The site on this Salegentibacter peptidoglycan-binding domain-containing protein posed a mixed chemical problem: greasy helical side chains lay beside acidic loops, so a binder had to cover nonpolar surface without stranding charges. The starting binder was an antibody Fv, numbered here sequentially along each chain.

Target: MPTTKISFSKKILKRGDTGEDVVYLQDALKILDFDCGTSDGKFGPMTERALKEFQATNMDLAVTGIFDKDSRENMANVLNSD

Starting Fv: VH: EVQLVESGGGLVQPDGSLRLSCAVSGYSINPNHRMNWIRQTPGKGLEWVASVTLGSKTFYNPSVKGRITISRDGSKNTFYLQMNSLRAEDTAVYYCAKTSYDFRSKLLVVWGQGTLVTVSS VL: DIQLTQSPSSLSASVGDRVTITCRASKSISYGFDYGLNWYQQKPGRAPKLLIYAASSLASGVPSRFSGSGSGTDFTLTISSLQPEDFATYYCQQSSISSTTFGQGTKVEIK

Computed backbone of the complex, before any changes:
Amino acid sequence: MPTTKISFSKKILKRGDTGEDVVYLQDALKILDFDCGTSDGKFGPMTERALKEFQATNMDLAVTGIFDKDSRENMANVLNSD
Amino acid sequence: EVQLVESGGGLVQPDGSLRLSCAVSGYSINPNHRMNWIRQTPGKGLEWVASVTLGSKTFYNPSVKGRITISRDGSKNTFYLQMNSLRAEDTAVYYCAKTSYDFRSKLLVVWGQGTLVTVSS
Amino acid sequence: DIQLTQSPSSLSASVGDRVTITCRASKSISYGFDYGLNWYQQKPGRAPKLLIYAASSLASGVPSRFSGSGSGTDFTLTISSLQPEDFATYYCQQSSISSTTFGQGTKVEIK
Repeated sequence: MPTTKISFSKKILKRGDTGEDVVYLQDALKILDFDCGTSDGKFGPMTERALKEFQATNMDLAVTGIFDKDSRENMANVLNSD
Repeated sequence: EVQLVESGGGLVQPDGSLRLSCAVSGYSINPNHRMNWIRQTPGKGLEWVASVTLGSKTFYNPSVKGRITISRDGSKNTFYLQMNSLRAEDTAVYYCAKTSYDFRSKLLVVWGQGTLVTVSS
Repeated sequence: DIQLTQSPSSLSASVGDRVTITCRASKSISYGFDYGLNWYQQKPGRAPKLLIYAASSLASGVPSRFSGSGSGTDFTLTISSLQPEDFATYYCQQSSISSTTFGQGTKVEIK
């Protein structure tokens, strides 16, 4: 199966941030079944809640609602696992 | 290589119960793996039944809600479909299928060969 | 949830013919899981096999005579030159956050 490996930019993303990096995070959250609503590129309350739900699935992640290095690496690993 | 083998099908009376198994070989199951049950009848084709996802979220086709439960047992490398209050319309070949991800898609790449469930009086 | 309707339900064609199968979604398939419509081939007595994903991407090992296209509500699977081994039933499929839906299938028979 020709699967493209997923990677994220190195930016830390949090409530209030905007841009295409936020769109990419929002799409990734929805692919993993964490509903953040429309991928509008605005890191609002729904994106924060969805990210916290994702973080809660892994004991090694702090449940902060902040898309930091550890969260980024974990999400990429999940999306790229076979 | 990853392989899926369904078992537990057979003949059952209406309102009866049956537990299907999906045995996984070639890797250890974990929260990162999404597994699906899909059934097929000659007249209706393929119909999604249930999924279990990351963080053990479960999703069900409304047609089976309240009667069917999907679960997993990592120690046995096995997924289960518990079916209760069975009806004639539940007669089908039941497949398990593993989800793989592409950025914008969920893909059903690895399938088992199926197990037949027949509900008749 | 999104319903998928395939056309035709069955067809007969000769080896070498161009075959087109359509899949219409009840709502526009958009970003995320809803964006990529997938196509599967199933031969009698066998499990389905992925052919096309994300509307147009060819799965590994699938012959190049298969192609997919479309967006929004209208999608097509094309076999550019039908071969005897392409006798099968074809299904379109999509997933949302809470559900997965298949089309009703299209049976392709060789004349």

Every structure and binding outcome below came from computation, not measurement. Each step tested a mutation on the best design so far, the template, which stayed unchanged unless noted.

## Step 1: heavy-chain Ser100

Phenylalanine in place of heavy-chain Ser100 brought a steep decline in predicted affinity. This CDR-H3 serine had no steady target contact, and the variant could not be placed reliably. A purely nonpolar ring may have suited the surroundings poorly.

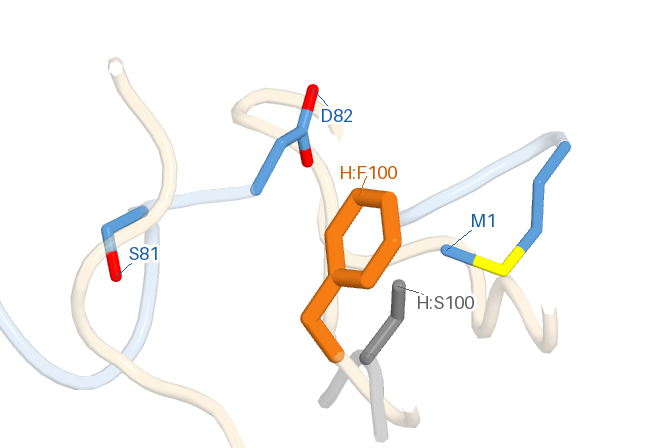
Heavy-chain Ser100 to phenylalanine, overlaid on the template pose near target Met1, Ser81 and Asp82 (old side chain gray, new orange, target blue). The close-ups each come from a single predicted structure, whose polar contacts are dashed; the text goes by what most predictions agree on, which may be fewer bonds.

## Step 2: heavy-chain Lys98

Histidine in place of heavy-chain Lys98 was expected to lower affinity sharply. The CDR-H3 lysine had hydrogen-bonded to the backbone of target Asp82, and the variant had no dependable pose. Shorter and mostly uncharged, histidine probably served that acidic chain end badly.

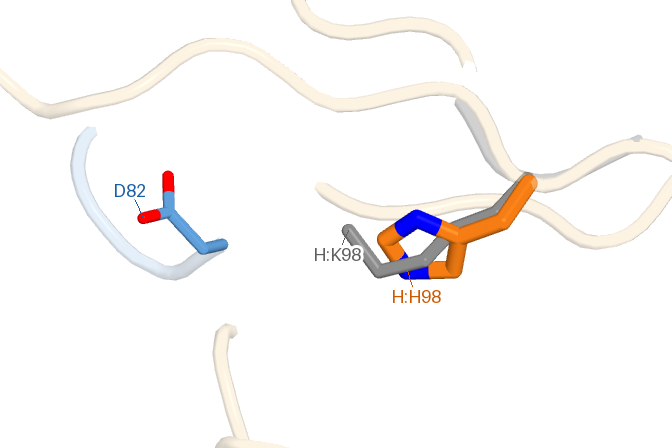
Heavy-chain Lys98 to histidine, overlaid on the template pose near target Asp82.

## Step 3: heavy-chain Asp102

With valine in place of heavy-chain Asp102, modelled binding paralleled the template's. The CDR-H3 aspartate had only grazed target Pro2, Thr3 and Thr4, whereas valine packed against Pro2. Hydrogen bonds to target Asp82 and Lys30 appeared elsewhere, without evident benefit.

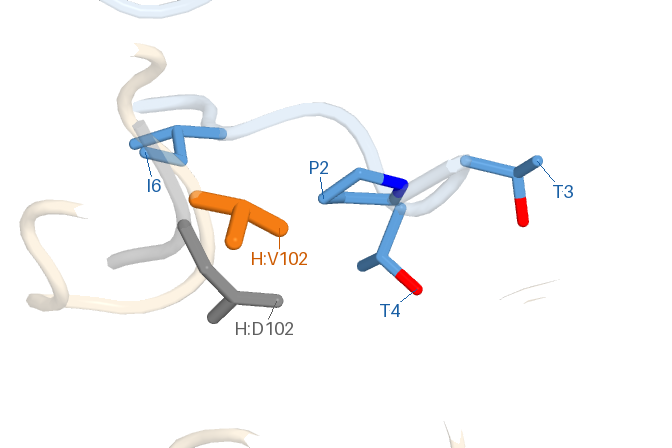
Heavy-chain Asp102 to valine, with target Pro2, Thr3, Thr4 and Ile6.

## Step 4: heavy-chain Gly55

With glutamate in place of heavy-chain Gly55, the Fv was predicted to bind far worse. The CDR-H2 glycine had brushed target Thr57, and the variant found no convincing placement. Perhaps space was tight, or the loop needed glycine's backbone freedom.

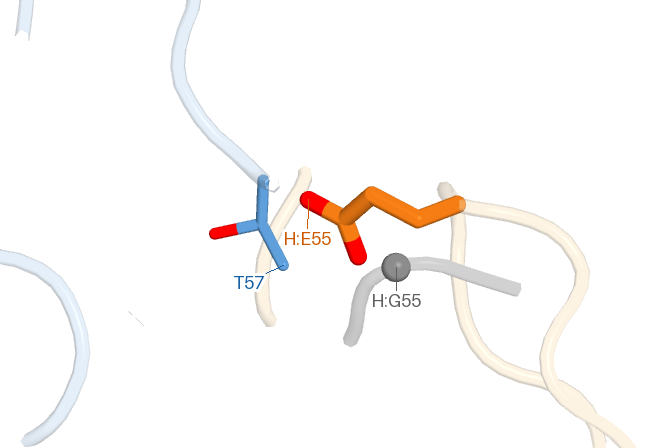
Heavy-chain Gly55 to glutamate, overlaid on the template pose near target Thr57.

## Step 5: heavy-chain His33

Given aspartate in place of heavy-chain His33, the complex was expected to form much less readily. This CDR-H1 histidine had no consistent target contact, and the variant's pose was uncertain. Repulsion from target Asp82 was one possible cause.

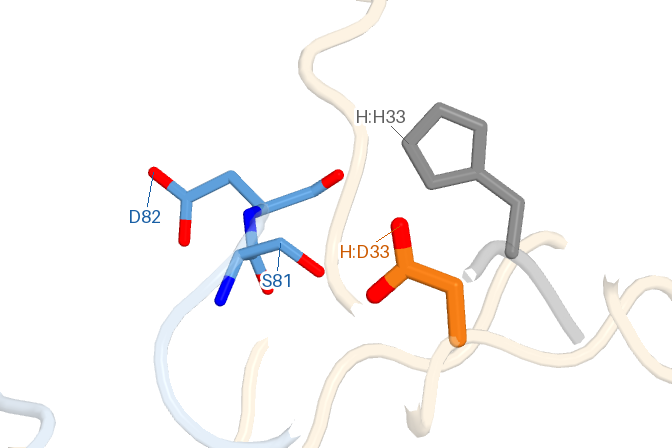
Heavy-chain His33 to aspartate, overlaid on the template pose near target Ser81 and Asp82.

## Step 6: heavy-chain Lys57

Arginine in place of heavy-chain Lys57 was a predicted improvement and became the template. In CDR-H2, lysine had hydrogen-bonded to the target's Asp33 backbone, packed on Phe34 and formed a salt bridge with Glu53. Arginine gave up that bridge but bonded to the backbones of both Leu32 and Asp33, lying against Asp33 and Phe34. Its flat guanidinium group, with several hydrogen-bond donors, likely suited neighbouring carbonyls better than a single amine.

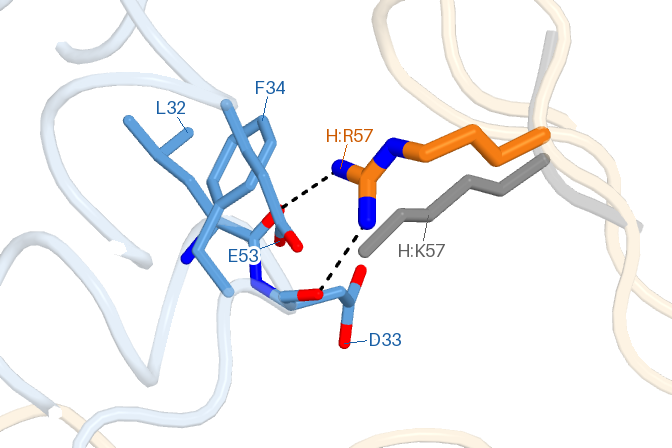
Heavy-chain Lys57 to arginine, with target Leu32, Asp33, Phe34 and Glu53.

## Step 7: light-chain Phe33

Glycine in place of light-chain Phe33 left computed affinity about level. The CDR-L1 ring had rested on target Asp27, while glycine merely skimmed Asp27 and Lys30. Aromatic packing against this charged surface apparently contributed little.

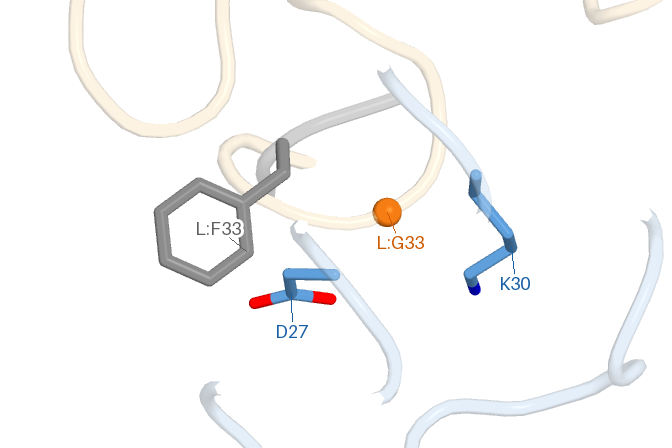
Light-chain Phe33 to glycine near target Asp27 and Lys30, with the template overlaid on the new pose.

## Step 8: heavy-chain Ser105

Threonine in place of heavy-chain Ser105 was expected to cut affinity severely. Both residues made only glancing contact with target Ile31, and light-chain Phe33 gained packing on target Lys30, so contacts did not explain the loss. Threonine's beta branch might have strained CDR-H3.

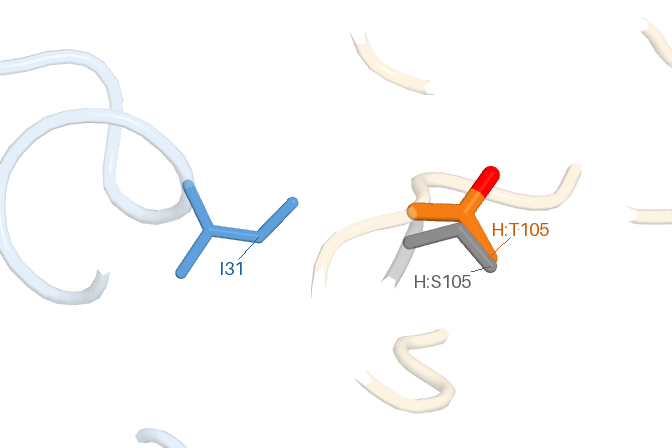
Heavy-chain Ser105 to threonine, with target Ile31.

## Step 9: light-chain Tyr35

The variant with phenylalanine in place of light-chain Tyr35 matched the template in predicted binding. The CDR-L1 tyrosine had no persistent target contact, while phenylalanine settled against target Lys30 and Ile31. Neither the hydroxyl nor the added packing seemed decisive.

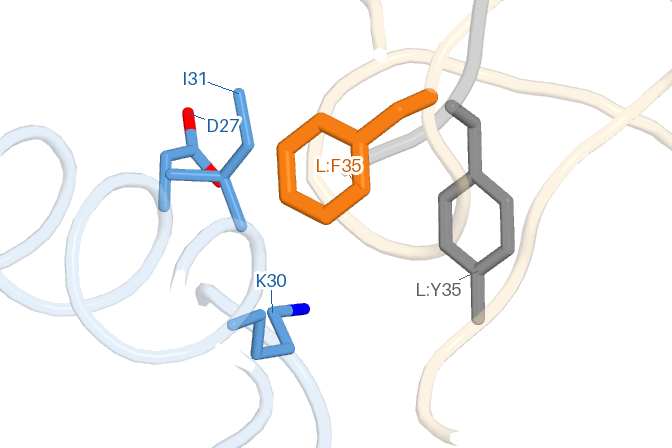
Light-chain Tyr35 to phenylalanine, with target Asp27, Lys30 and Ile31.

## Step 10: heavy-chain Leu54

With aspartate in place of heavy-chain Leu54, the modelled Fv bound worse. The CDR-H2 leucine had nestled among target Phe34, Phe54, Thr57 and Val78, but aspartate kept only Thr57. Heavy-chain Thr53 also lost its hydrogen bond to target Asp33, while heavy-chain His33 gained bonds to target Ser81 and the Val78 backbone. Those probably could not repay swapping a greasy side chain for a carboxylate in a hydrophobic patch.

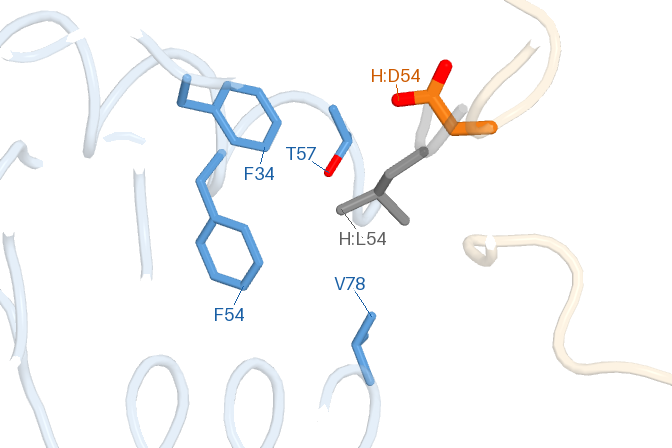
Heavy-chain Leu54 to aspartate, with target Phe34, Phe54, Thr57 and Val78.

## Step 11: light-chain Ser98

With glycine in place of light-chain Ser98, the complex was predicted to form far more readily, and this variant became the template. The CDR-L3 serine had made no lasting target contact, whereas glycine's backbone hydrogen-bonded to target Asp33. Heavy-chain Asn32 also regained packing on target Val78. Dropping the side chain may have let the loop turn its backbone toward the aspartate.

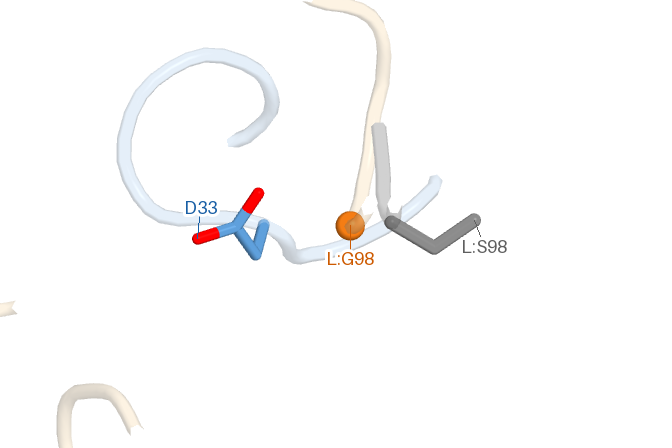
Light-chain Ser98 to glycine, with target Asp33.

## Step 12: heavy-chain Ser100

Histidine in place of heavy-chain Ser100 was computed to be neutral. Serine had scarcely reached target Asp82, while histidine packed against and hydrogen-bonded to both Asp82 and Pro2, the latter through proline's backbone. Further contacts with target Pro2 and Ile31 appeared elsewhere, yet affinity did not follow. Since this polar ring fitted, size alone seemed unlikely to explain phenylalanine's result, though the templates differed.

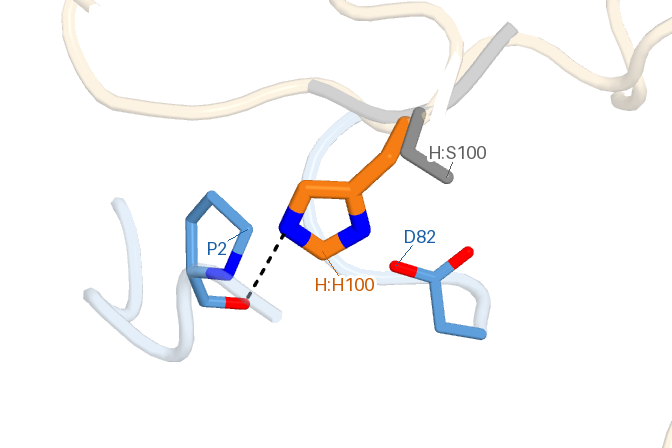
Heavy-chain Ser100 to histidine, with target Pro2 and Asp82.

## Step 13: heavy-chain Gly55

Isoleucine in place of heavy-chain Gly55 caused a large drop in predicted affinity. It packed on target Thr57, which glycine had only brushed, but heavy-chain Thr53 lost its hydrogen bond to target Asp33. With both charged and nonpolar replacements faring badly, crowding or a distorted CDR-H2 looked likelier than a polarity problem.

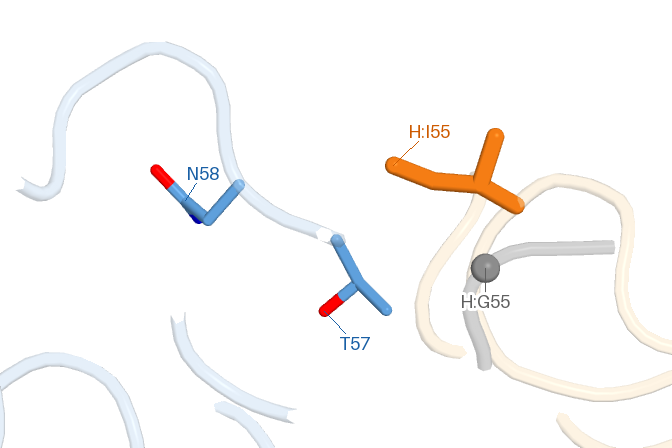
Heavy-chain Gly55 to isoleucine, with target Thr57 and Asn58.

## Step 14: heavy-chain Ser105

Asparagine in place of heavy-chain Ser105 was expected to leave affinity intact. Like serine, it just grazed target Ile31, while heavy-chain Asp102 gained a hydrogen bond to the target's Thr4 backbone. Asparagine has no beta branch, which fitted the idea that threonine's shape had been the trouble, without proving it.

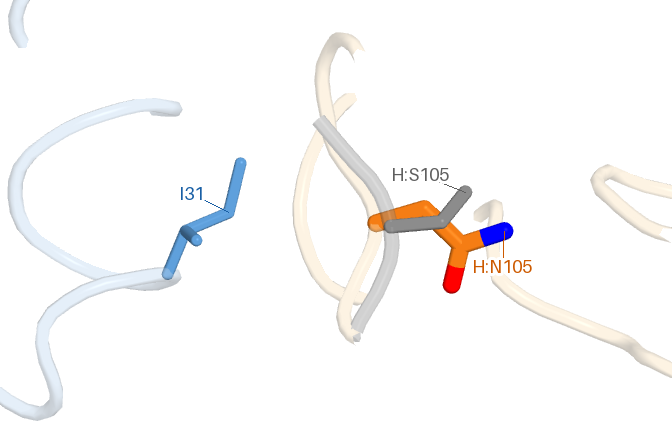
Heavy-chain Ser105 to asparagine, with target Ile31.

## Step 15: light-chain Gly32

With serine in place of light-chain Gly32, predicted binding kept pace with the template's. The CDR-L1 glycine had lightly met target Asp27, and serine's backbone hydrogen-bonded to target Lys30. Heavy-chain Thr53 lost its bond to target Asp33, so the changes may have cancelled.

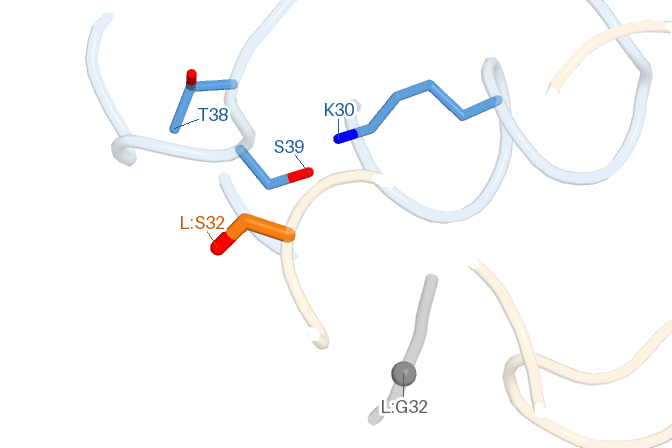
Light-chain Gly32 to serine near target Lys30, Thr38 and Ser39, with the template overlaid on the new pose.

## Step 16: heavy-chain Asp102

With leucine in place of heavy-chain Asp102, the Fv was modelled to bind about equally well. In this template aspartate packed on target Pro2, whereas leucine only skirted Thr4. Heavy-chain Leu107 and Val109 lost packing on target Pro2 and Met1 respectively, and light-chain Phe33 gained target Tyr24. As with valine, this suggested that contacts with the target's N-terminus mattered little.

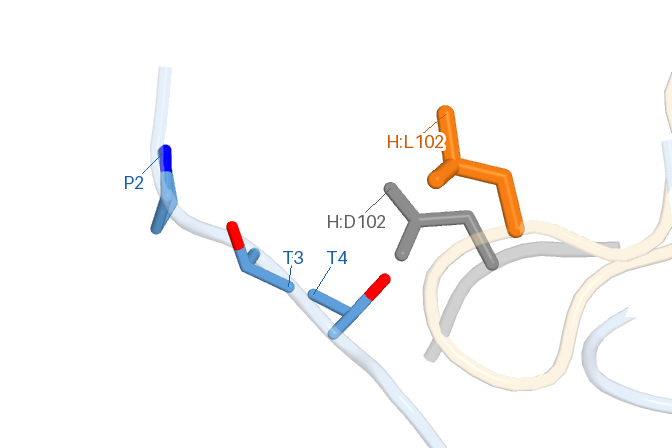
Heavy-chain Asp102 to leucine, with target Pro2, Thr3 and Thr4.

## Step 17: heavy-chain Lys106

Given valine in place of heavy-chain Lys106, the complex was expected to form less readily. The CDR-H3 lysine had packed on target Ile31 and formed a salt bridge with target Asp33. Valine kept only the packing, pointing to the lost charge pair as the likely cost.

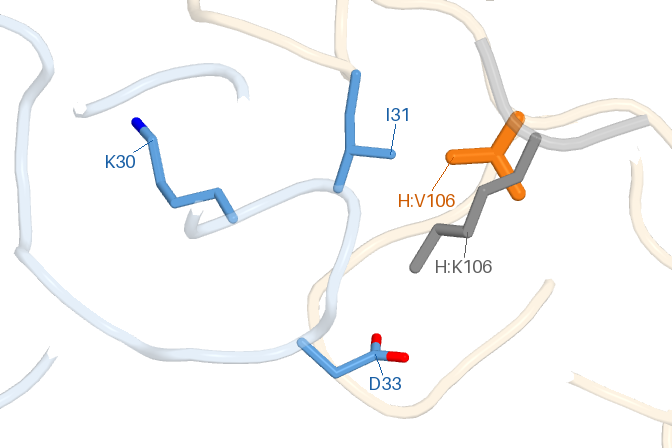
Heavy-chain Lys106 to valine, with target Lys30, Ile31 and Asp33.

## The resulting design

The best design came from step 11 and carried heavy-chain Arg57 and light-chain Gly98. Its interface was modelled confidently, and its predicted binding far exceeded the starting Fv's.

Final Fv: VH: EVQLVESGGGLVQPDGSLRLSCAVSGYSINPNHRMNWIRQTPGKGLEWVASVTLGSRTFYNPSVKGRITISRDGSKNTFYLQMNSLRAEDTAVYYCAKTSYDFRSKLLVVWGQGTLVTVSS VL: DIQLTQSPSSLSASVGDRVTITCRASKSISYGFDYGLNWYQQKPGRAPKLLIYAASSLASGVPSRFSGSGSGTDFTLTISSLQPEDFATYYCQQSSIGSTTFGQGTKVEIK

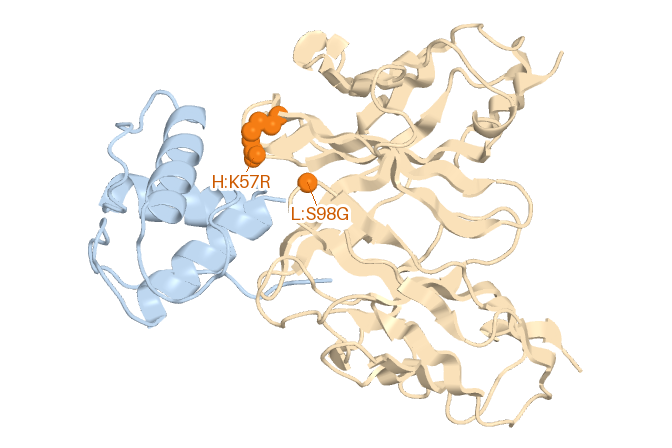
The final complex, target pale blue and binder pale orange, with the mutated positions as orange spheres.

## What the target wanted

The predictions favored surrounding target Asp33 with positive charges and hydrogen-bond donors: heavy-chain Arg34 and Lys106 for salt bridges, heavy-chain Thr53 and the light-chain Gly98 backbone for hydrogen bonds, and heavy-chain Arg57 for the adjoining backbone. They also favored a nonpolar heavy-chain Leu54 against target Phe34, Phe54 and Val78, and a long, positive heavy-chain Lys98 at target Asp82. Heavy-chain Tyr101 covered target Ile31, Leu32 and Leu79, and heavy-chain Arg104 paired with target Asp27, though neither was tested by mutation.

In the heavy chain, the predictions argued against acids at positions 33 and 54, bulky replacements for Gly55, phenylalanine at 100, threonine at 105, and giving up Lys98 or Lys106. The CDR-L1 mutations and those at heavy-chain Asp102 were tolerated, but their extra contacts bought no predicted affinity.